Substitutions in an antibody against the RelE toxin

The binder, an antibody Fv, covers a surface of the bacterial addiction module toxin RelE where largely hydrophobic strands lie beside helices, with acidic residues on both flanks.

Target sequence: MSLPVFFLPEAETDLRDAQAWYDSRAFGLGDRFFAAVDGTVMRIGESPLQFPLVHTNSRRALVRRFPYALYFRVEAAAVFMIACAHTSRDPSRWQSRT

Starting design: VH: QVQLQESGPGLVKPSETLSLTCTVSGFSVSDFWWHWVRQAPGKGLEWLGVILDDERTFYNTPFTSRLTISVDTSKNQFSLKLSSVTAADTAVYYCARAYDHYLDHWGQGTLVTVSS VL: EIVLTQSPDFQSVTPKEKVTITCRASQSVSRNIHWYQQKPDQSPKLLIKHASTLHSGIPSRFSGSGSGTDFTLTINSLEAEDAATYYCQQSRSILSTFGQGTKLEIK

Here is the predicted structure of the unmutated complex.
């Protein structure tokens, strides 16, 4: 099942903040982070239900080679990306997002 | 066949509220996502916002305090209200239908002029 | 905000030539770029969806390519009726944006 994927505004901010942090650590690292995120988003769009539920209606997909996860909700016609967060962070930070 | 028709006043005074309605024919307004896009004279397209099939709304950031998009399922219409208008809000306003990610049907557009 | 920058802003073109318009995104949008044509005094019209898929009823001289941040709309063998303004749109974010437009005029 393939569904269109949309980033909610807070998730977009999460990505921008993570990329800026990686860019501050090493040249080109933010671009590599975005490439890894893009690959995970493609897998989510192709088979969203293969990813485990981790909170009510939210699913989690790990970003390969980076300690970040994408959190998303699968709806009838679309996938909404709710958050992109470091795997060690308190999940309550994004669990109130709709 | 899907048809979209914008309607509303062509002239609005500064500081007042611009109010437009898009009438949908051929499909239920509840089955799709609906966008508003505007174009100032001689300028490019500016995305304003979207209302989803469950009536959630998302607005372009500069407009979050002034813009309201709503739907009236009984009339098969959706509408736009933009408060506290200035001359910078003079534009052709388009309603559009989203299918998947893209805007596959557009209304003909209606010019709204903001002038004293 | 995801900013889309088109190039060129304006191009004077000769019929039967190949024309290329570019759209660059400020961050990756994967393949979530769609192209629209707007003739004077008309509503925009969808040409290309998902970067490269031709919309139904659009002539095959139009094609699209790209992924990530760099996208191209190509008109192979331009016709006089192709004089218009062209816009790219990203839909990766629920807060969509358009490029500033590229105007094509016939020499």
């Amino acid at each position: 099942m393939s569904l269109p994927v949309f980033f909610l505004p807070e998730a977009e901010t999460d990505l921008r903040d993570a990329q800026a942090w990686y860019d501050s650590r090493a040249f080109g690292l933010g671009d590599r982070f975005f490439a890894a995120v893009d690959g995970t988003v493609m897998r989510i769009g192709e088979s969203p239900l293969q990813f485990p539920l981790v909170h009510t209606n939210s699913r989690r997909a790990l970003v390969r080679r980076f300690p970040y996860a994408l959190y998303f909700r699968v709806e009838a016609a679309a996938v909404f990306m709710i958050a992109c967060a470091h795997t060690s962070r308190d999940p309550s930070r994004w669990q109130s997002r709709t | 066949q899907v048809q979209l028709q914008e309607s509303g006043p062509g002239l609005v005074k500064p500081s007042e509220t611009l109010s437009l309605t898009c009438t949908v024919s051929g499909f239920s307004v509840s089955d799709f996502w609906w966008h508003w896009v505007r174009q100032a004279p001689g300028k490019g397209l500016e995305w304003l916002g979207v209302i989803l099939d469950d009536e959630r709304t998302f607005y372009n950031t500069p407009f979050t305090s002034r813009l309201t998009i709503s739907v009236d399922t009984s009339k098969n219409q959706f509408s736009l209200k933009l408060s506290s208008v200035t001359a910078a809000d003079t534009a052709v306003y388009y309603c559009a239908r989203a299918y998947d990610h893209y805007l596959d049907h557009w209304g003909q557009g209606t010019l709204v002029t903001v002038s004293s | 905000e995801i900013v889309l920058t088109q190039s060129p802003d304006f191009q004077s073109v000769t019929p039967k030539e190949k024309v290329t318009i570019t759209c660059r995104a400020s961050q990756s949008v994967s393949r979530n770029i769609h192209w629209y044509q707007q003739k004077p005094d008309q509503s925009p019209k969808l040409l290309i969806k998902h970067a490269s898929t031709l919309h139904s009823g659009i002539p095959s001289r139009f094609s699209g390519s790209g992924s990530g941040t760099d996208f191209t709309l190509t008109i192979n063998s331009l016709e006089a009726e192709d004089a218009a303004t062209y816009y790219c749109q990203q839909s990766r974010s629920i807060l969509s944006t358009f490029g500033q437009g590229t105007k094509l005029e016939i020499k």

All structures and outcomes here are computed predictions, untested by experiment. Numbering runs sequentially along each chain, without an antibody scheme. Binder residues are marked heavy or light, and unmarked residues belong to the target.

Q: The first mutant combines heavy W34L, at a CDR-H1 position with no lasting target contact, and heavy D54N, replacing a CDR-H2 aspartate near E75. Is my colleague right that it should bind more poorly than the starting design?

A: No, it is predicted to bind far more strongly, and both substitutions carry forward. Heavy L34 makes no lasting contact and heavy N54 only grazes E75, while heavy R56 and heavy H101 gain hydrogen bonds to the backbones of T98 and V5, respectively. Relief of charge repulsion is a plausible reason, though neither substitution is tested alone.

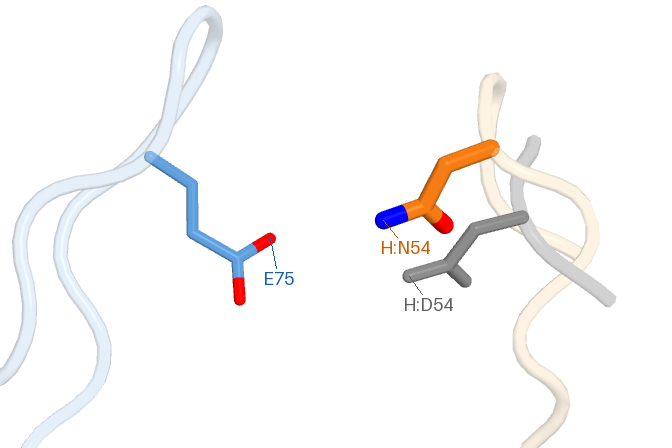
Heavy D54N beside E75, with the old side chain gray, the new one orange and target residues blue. Throughout, dashed lines are the polar contacts of just the one model drawn; the discussion ignores those that don't recur across predictions.

Q: Light S28 in CDR-L1 rests against F34 and hydrogen-bonds to D38, while light S91 in CDR-L3 brushes F6. Light S28E with light S91G: keep or toss?

A: Toss; predicted binding worsens greatly. Light E28 still meets F34 but brings its negative charge close to D38, and light G91 still skims F6. Other contacts go too, including the bond from heavy H101 to V5. Repulsion probably contributes, and glycine may loosen its loop.

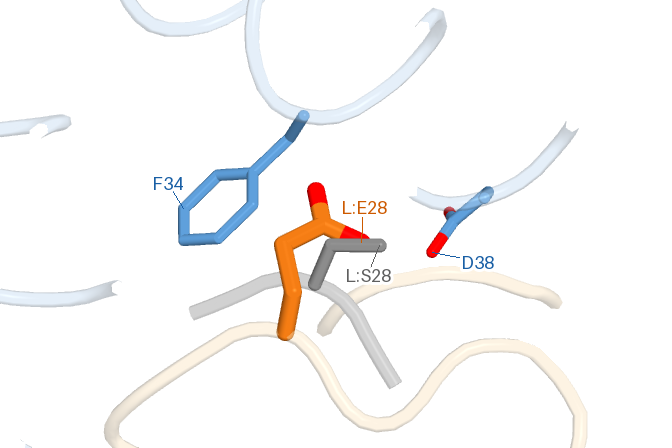
Light S28E with F34 and D38.

Q: Heavy F58 in CDR-H2 lies against L8, and light L95 in CDR-L3 against P9. What do heavy F58W and light L95W mean for target engagement?

A: Much weaker engagement is predicted. No reliable bound arrangement emerges, so the new contacts are unknown. The tryptophans may be too bulky for this patch.

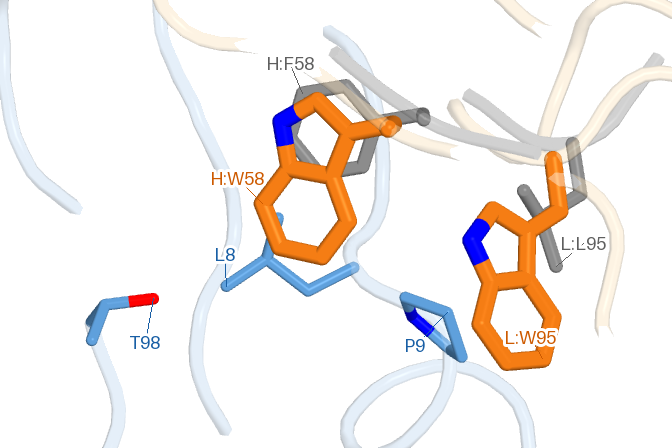
Heavy F58W and light L95W with L8, P9 and T98.

Q: Heavy W33 in CDR-H1 covers F6, A78 and F80, while light Q27 in CDR-L1 hydrogen-bonds to E12 and touches F34. Is heavy W33L with light Q27E beneficial, detrimental or neutral?

A: Strongly detrimental, by prediction. Light E27 trades the old contacts for a salt bridge with R16, and heavy L33 reaches only F6. The new bridge apparently cannot offset the losses, including tryptophan's broad coverage of the strands.

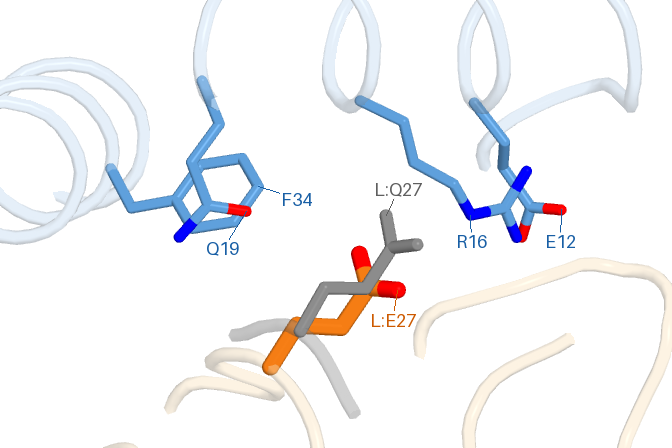
Light Q27E with E12, R16, Q19 and F34.

Q: Heavy F58L replaces the ring against L8, and light S91K the serine at the edge of F6. Is this an upgrade over the best design so far?

A: No, it is a large predicted downgrade. The mutant cannot be placed on the target with confidence. Leucine may fill the ring's space poorly, or lysine may force a charge against hydrophobic surface.

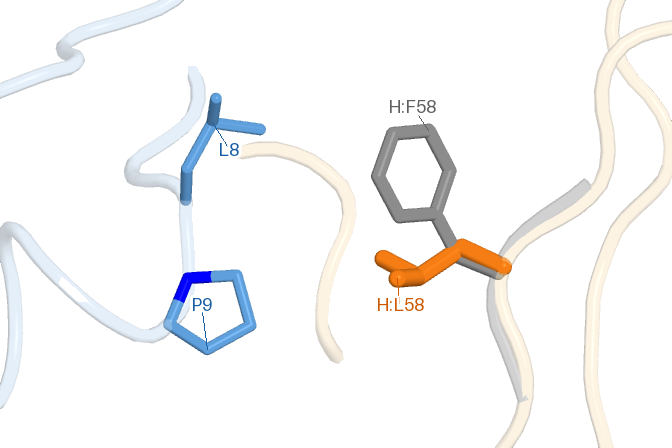
Heavy F58L, laid onto the earlier design's pose, with L8 and P9.

Q: Heavy H101 in CDR-H3 touches F6 and hydrogen-bonds to the V5 backbone. Light R92 in CDR-L3 leans on F7, pairs with its backbone and forms a salt bridge with E12. My colleague expects heavy H101L with light R92I to weaken binding. Do you agree?

A: Yes, predicted binding is far weaker. The bound structure is uncertain, so neither substitution can be singled out. Leucine cannot make histidine's side-chain hydrogen bond, and branched isoleucine may fit awkwardly beside F7.

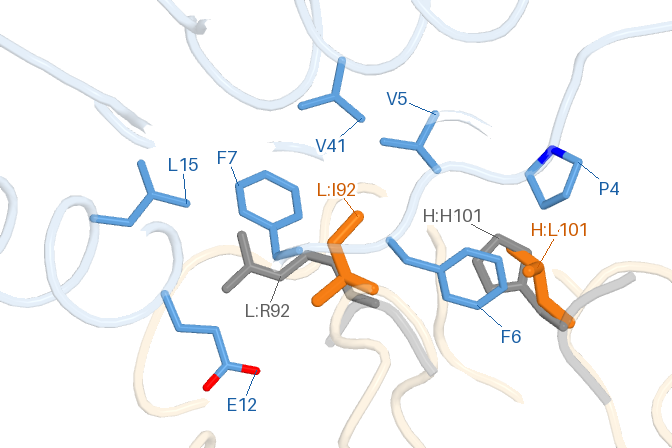
Light R92I and heavy H101L with V5, F6, F7 and E12.

Q: Heavy D53N changes a CDR-H2 residue that just reaches A77, and light R92F replaces the arginine contacting F7 and E12. Keep or toss?

A: Keep both; predicted binding improves, making this the best design so far. Light F92 retains the backbone bond and nestles among F7, L15 and F34. Heavy N53 and heavy L52 meet A76, and heavy N54 hydrogen-bonds to E75. Together these gains seem to outweigh losing the salt bridge and the hydrogen bonds from light Q27 to E12 and light S28 to D38.

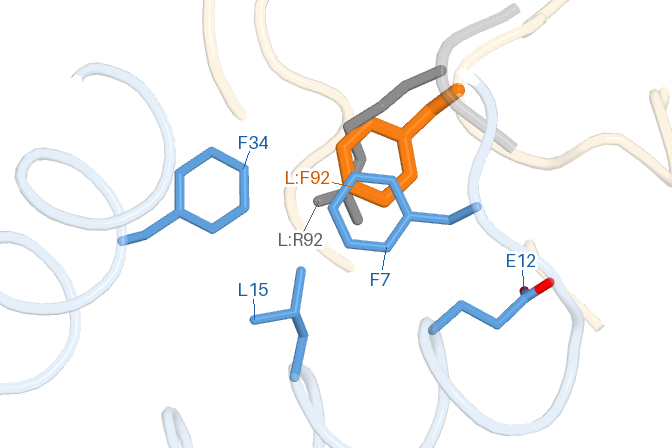
Light R92F with F7, E12, L15 and F34.

Q: Heavy F58 now contacts L8 and F80, and light S93 in CDR-L3 hydrogen-bonds to E12. What do you predict for heavy F58D with light S93D?

A: Probably much weaker engagement. Modelling yields no dependable complex, but one aspartate would face hydrophobic side chains and the other an acid, both likely mismatches.

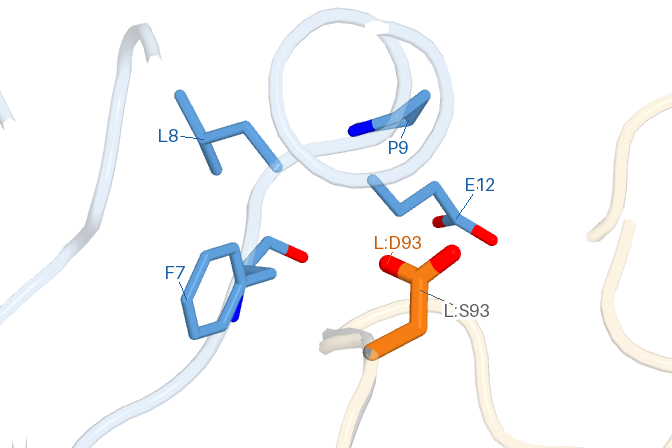
Light S93D, laid onto the earlier design's pose, with F7, L8, P9 and E12.

Q: Heavy R56 in CDR-H2 forms a salt bridge with E75, and light S93 bonds to E12. Which label fits heavy R56S with light S93L: beneficial, detrimental or neutral?

A: Detrimental, by a wide computed margin. Where the mutant sits is unclear. It plausibly loses a polar partner for each of these glutamates.

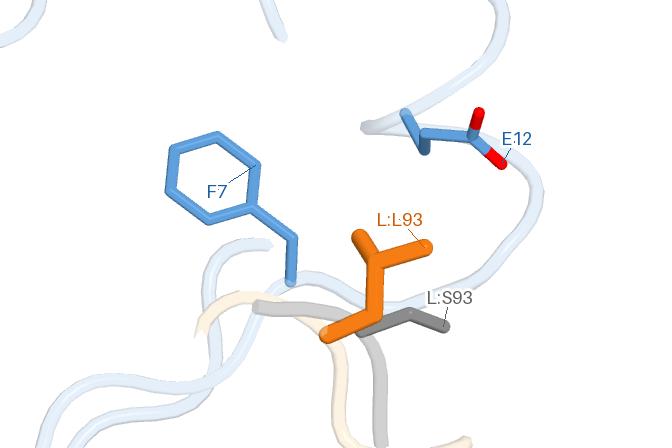
Light S93L with F7 and E12.

Q: Heavy R56K changes the salt-bridge partner of E75, and heavy F58M the ring on L8 and F80. Is the pair an upgrade?

A: No, it is a steep predicted downgrade, with no trustworthy placement on the target. Charge and hydrophobicity are preserved, which suggests that arginine's reach, phenylalanine's flat shape or both matter.

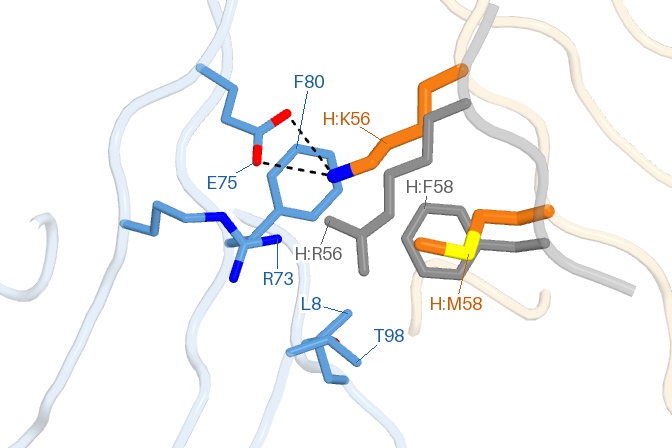
Heavy R56K and heavy F58M with L8, R73, E75, F80 and T98.

Q: Heavy D100 in CDR-H3 touches P4, and light F92 sits among F7, L15 and F34. Should heavy D100E with light F92Y bind more poorly, as my colleague thinks?

A: Yes, the prediction sides with your colleague. Heavy E100 still touches P4, while light Y92 holds F7 but loses L15 and F34. Hydrogen bonds elsewhere to V5, E12 and Q19 also disappear. The added hydroxyl may suit the hydrophobic pocket poorly.

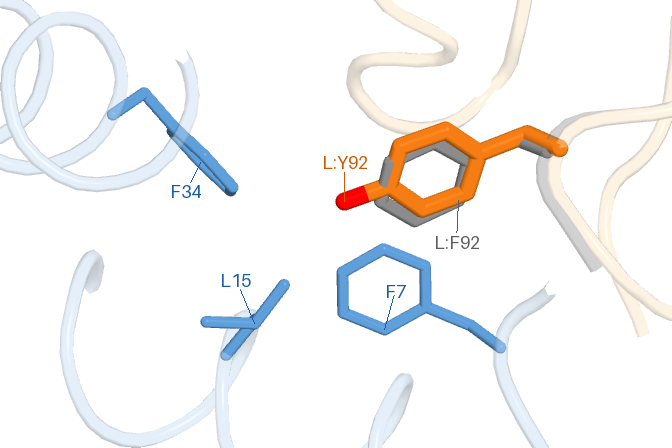
Light F92Y with F7, L15 and F34.

Q: Heavy L52 in CDR-H2 rests on A76 and F80, and heavy D100 on P4. Heavy L52F with heavy D100I: keep or toss?

A: Toss; modelled binding worsens. Heavy I100 stays on P4, but heavy F52 shifts to A77, heavy W33 leaves A78, and heavy N54 loses its bond to E75. The larger side chain may displace its neighbours.

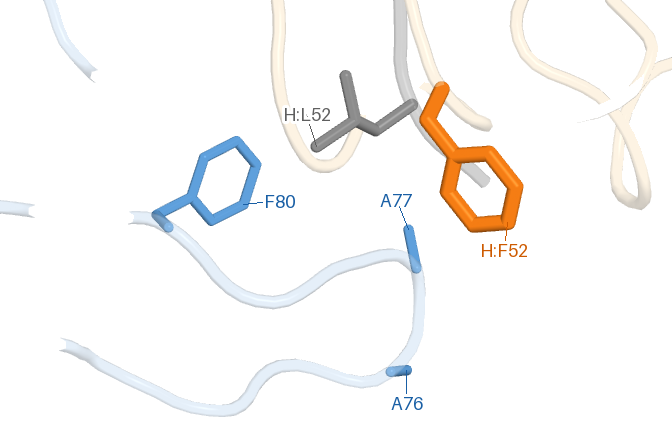
Heavy L52F with A76, A77 and F80.

Q: Heavy F58L alters the contact with L8 and F80, and light S93I replaces the serine bonded to E12. What happens to engagement?

A: It is expected to be much weaker, and no convincing complex forms in the model. Losing the ring, the hydroxyl or both could explain this.

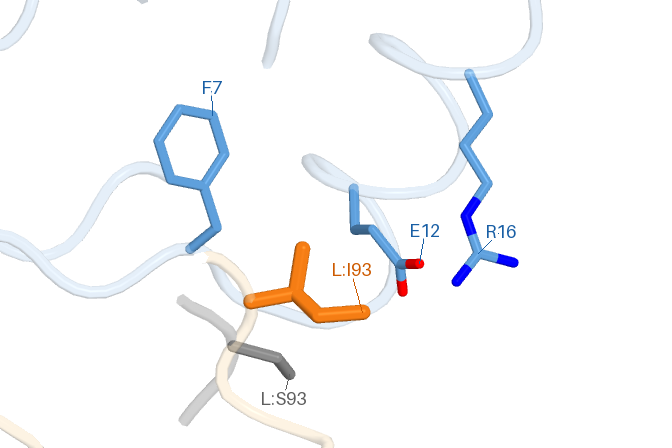
Light S93I with F7, E12 and R16.

Q: Heavy D100E lengthens the side chain on P4, and light S93D changes the hydrogen-bond partner of E12. Beneficial, detrimental or neutral?

A: Highly detrimental in the prediction. Heavy E100 keeps P4, light D93 sets a negative charge beside E12, and heavy H101 loses its bond to V5. The earlier mutant with heavy D100E suffers less, so repulsion at E12 is a likely contributor.

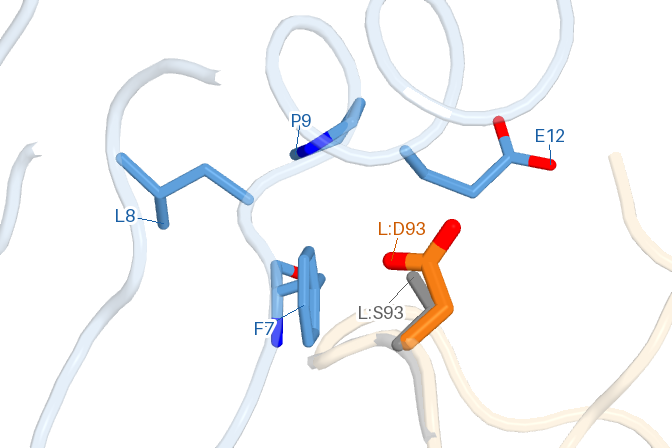
Light S93D with F7, L8, P9 and E12.

Q: Neither heavy E55 in CDR-H2 nor heavy A98 in CDR-H3 touches the target consistently. Is heavy E55G with heavy A98L an upgrade over the best design so far?

A: Yes, it is a predicted upgrade, and both substitutions stay. Heavy G55 still lacks a lasting contact, heavy L98 just brushes F6, and heavy W33 gains a hydrogen bond to the A76 backbone. These small changes do not clearly explain the gain.

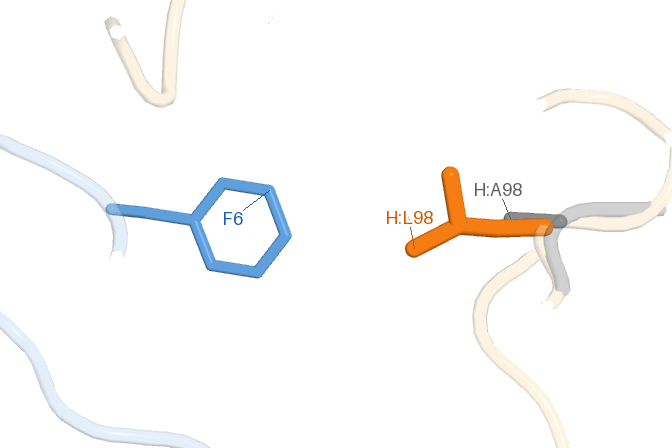
Heavy A98L with F6.

Q: In CDR-L1, light S28 and light S30 both touch F34 and hydrogen-bond to Q19 and D38, respectively. My colleague suspects that light S28N with light S30Y weakens binding. What is your view?

A: Your colleague is right, as far as the prediction goes. Both new residues touch F34 and light Y30 lies against D38, but the serines' hydrogen bonds vanish and light F92 loses L15 and F34. The extra bulk may push the light chain off the helices.

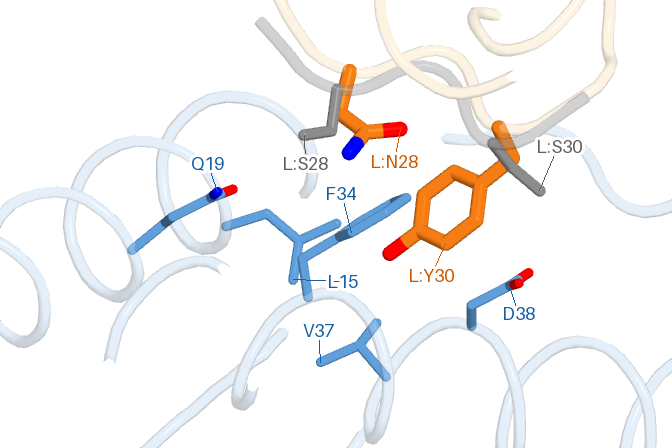
Light S30Y and light S28N with L15, Q19, F34, V37 and D38.

The best design overall carries heavy W34L, D53N, D54N, E55G and A98L with light R92F, and is predicted to bind far better than the start.

Final design: VH: QVQLQESGPGLVKPSETLSLTCTVSGFSVSDFWLHWVRQAPGKGLEWLGVILNNGRTFYNTPFTSRLTISVDTSKNQFSLKLSSVTAADTAVYYCARLYDHYLDHWGQGTLVTVSS VL: EIVLTQSPDFQSVTPKEKVTITCRASQSVSRNIHWYQQKPDQSPKLLIKHASTLHSGIPSRFSGSGSGTDFTLTINSLEAEDAATYYCQQSFSILSTFGQGTKLEIK

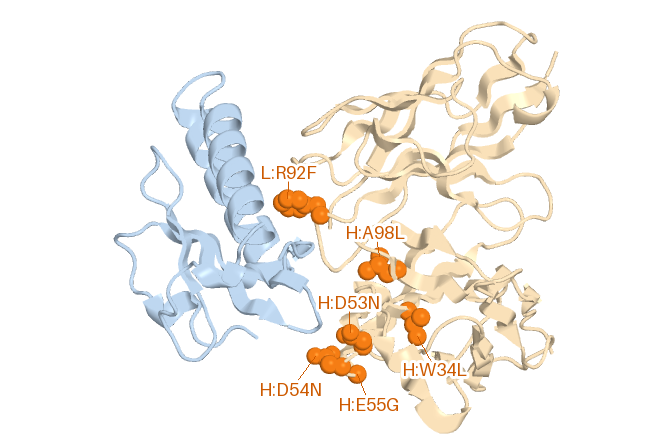
The whole final complex, with the target pale blue, the binder pale orange and side chains that differ from the start as orange spheres.

The predictions favor a closely fitted hydrophobic centre. Heavy W33, heavy L52, heavy F58 and light I94 cover the patch formed by F6, L8 and F80, with light L95 on P9. Light F92 reaches L15 and F34 and, like light I94, pairs with the F7 backbone. Around this centre, the favored polar partners are heavy N54 and heavy R56 for E75, heavy H101 for the V5 backbone, and small serines at light 28, 30 and 93 for Q19, D38 and E12.

They disfavor acids beside E12, D38 or E75, extra bulk at heavy 52 or those serines, tyrosine at light 92, and replacing the rings at heavy 33 and 58. Because every mutant pairs two substitutions, these preferences for individual positions remain inferences.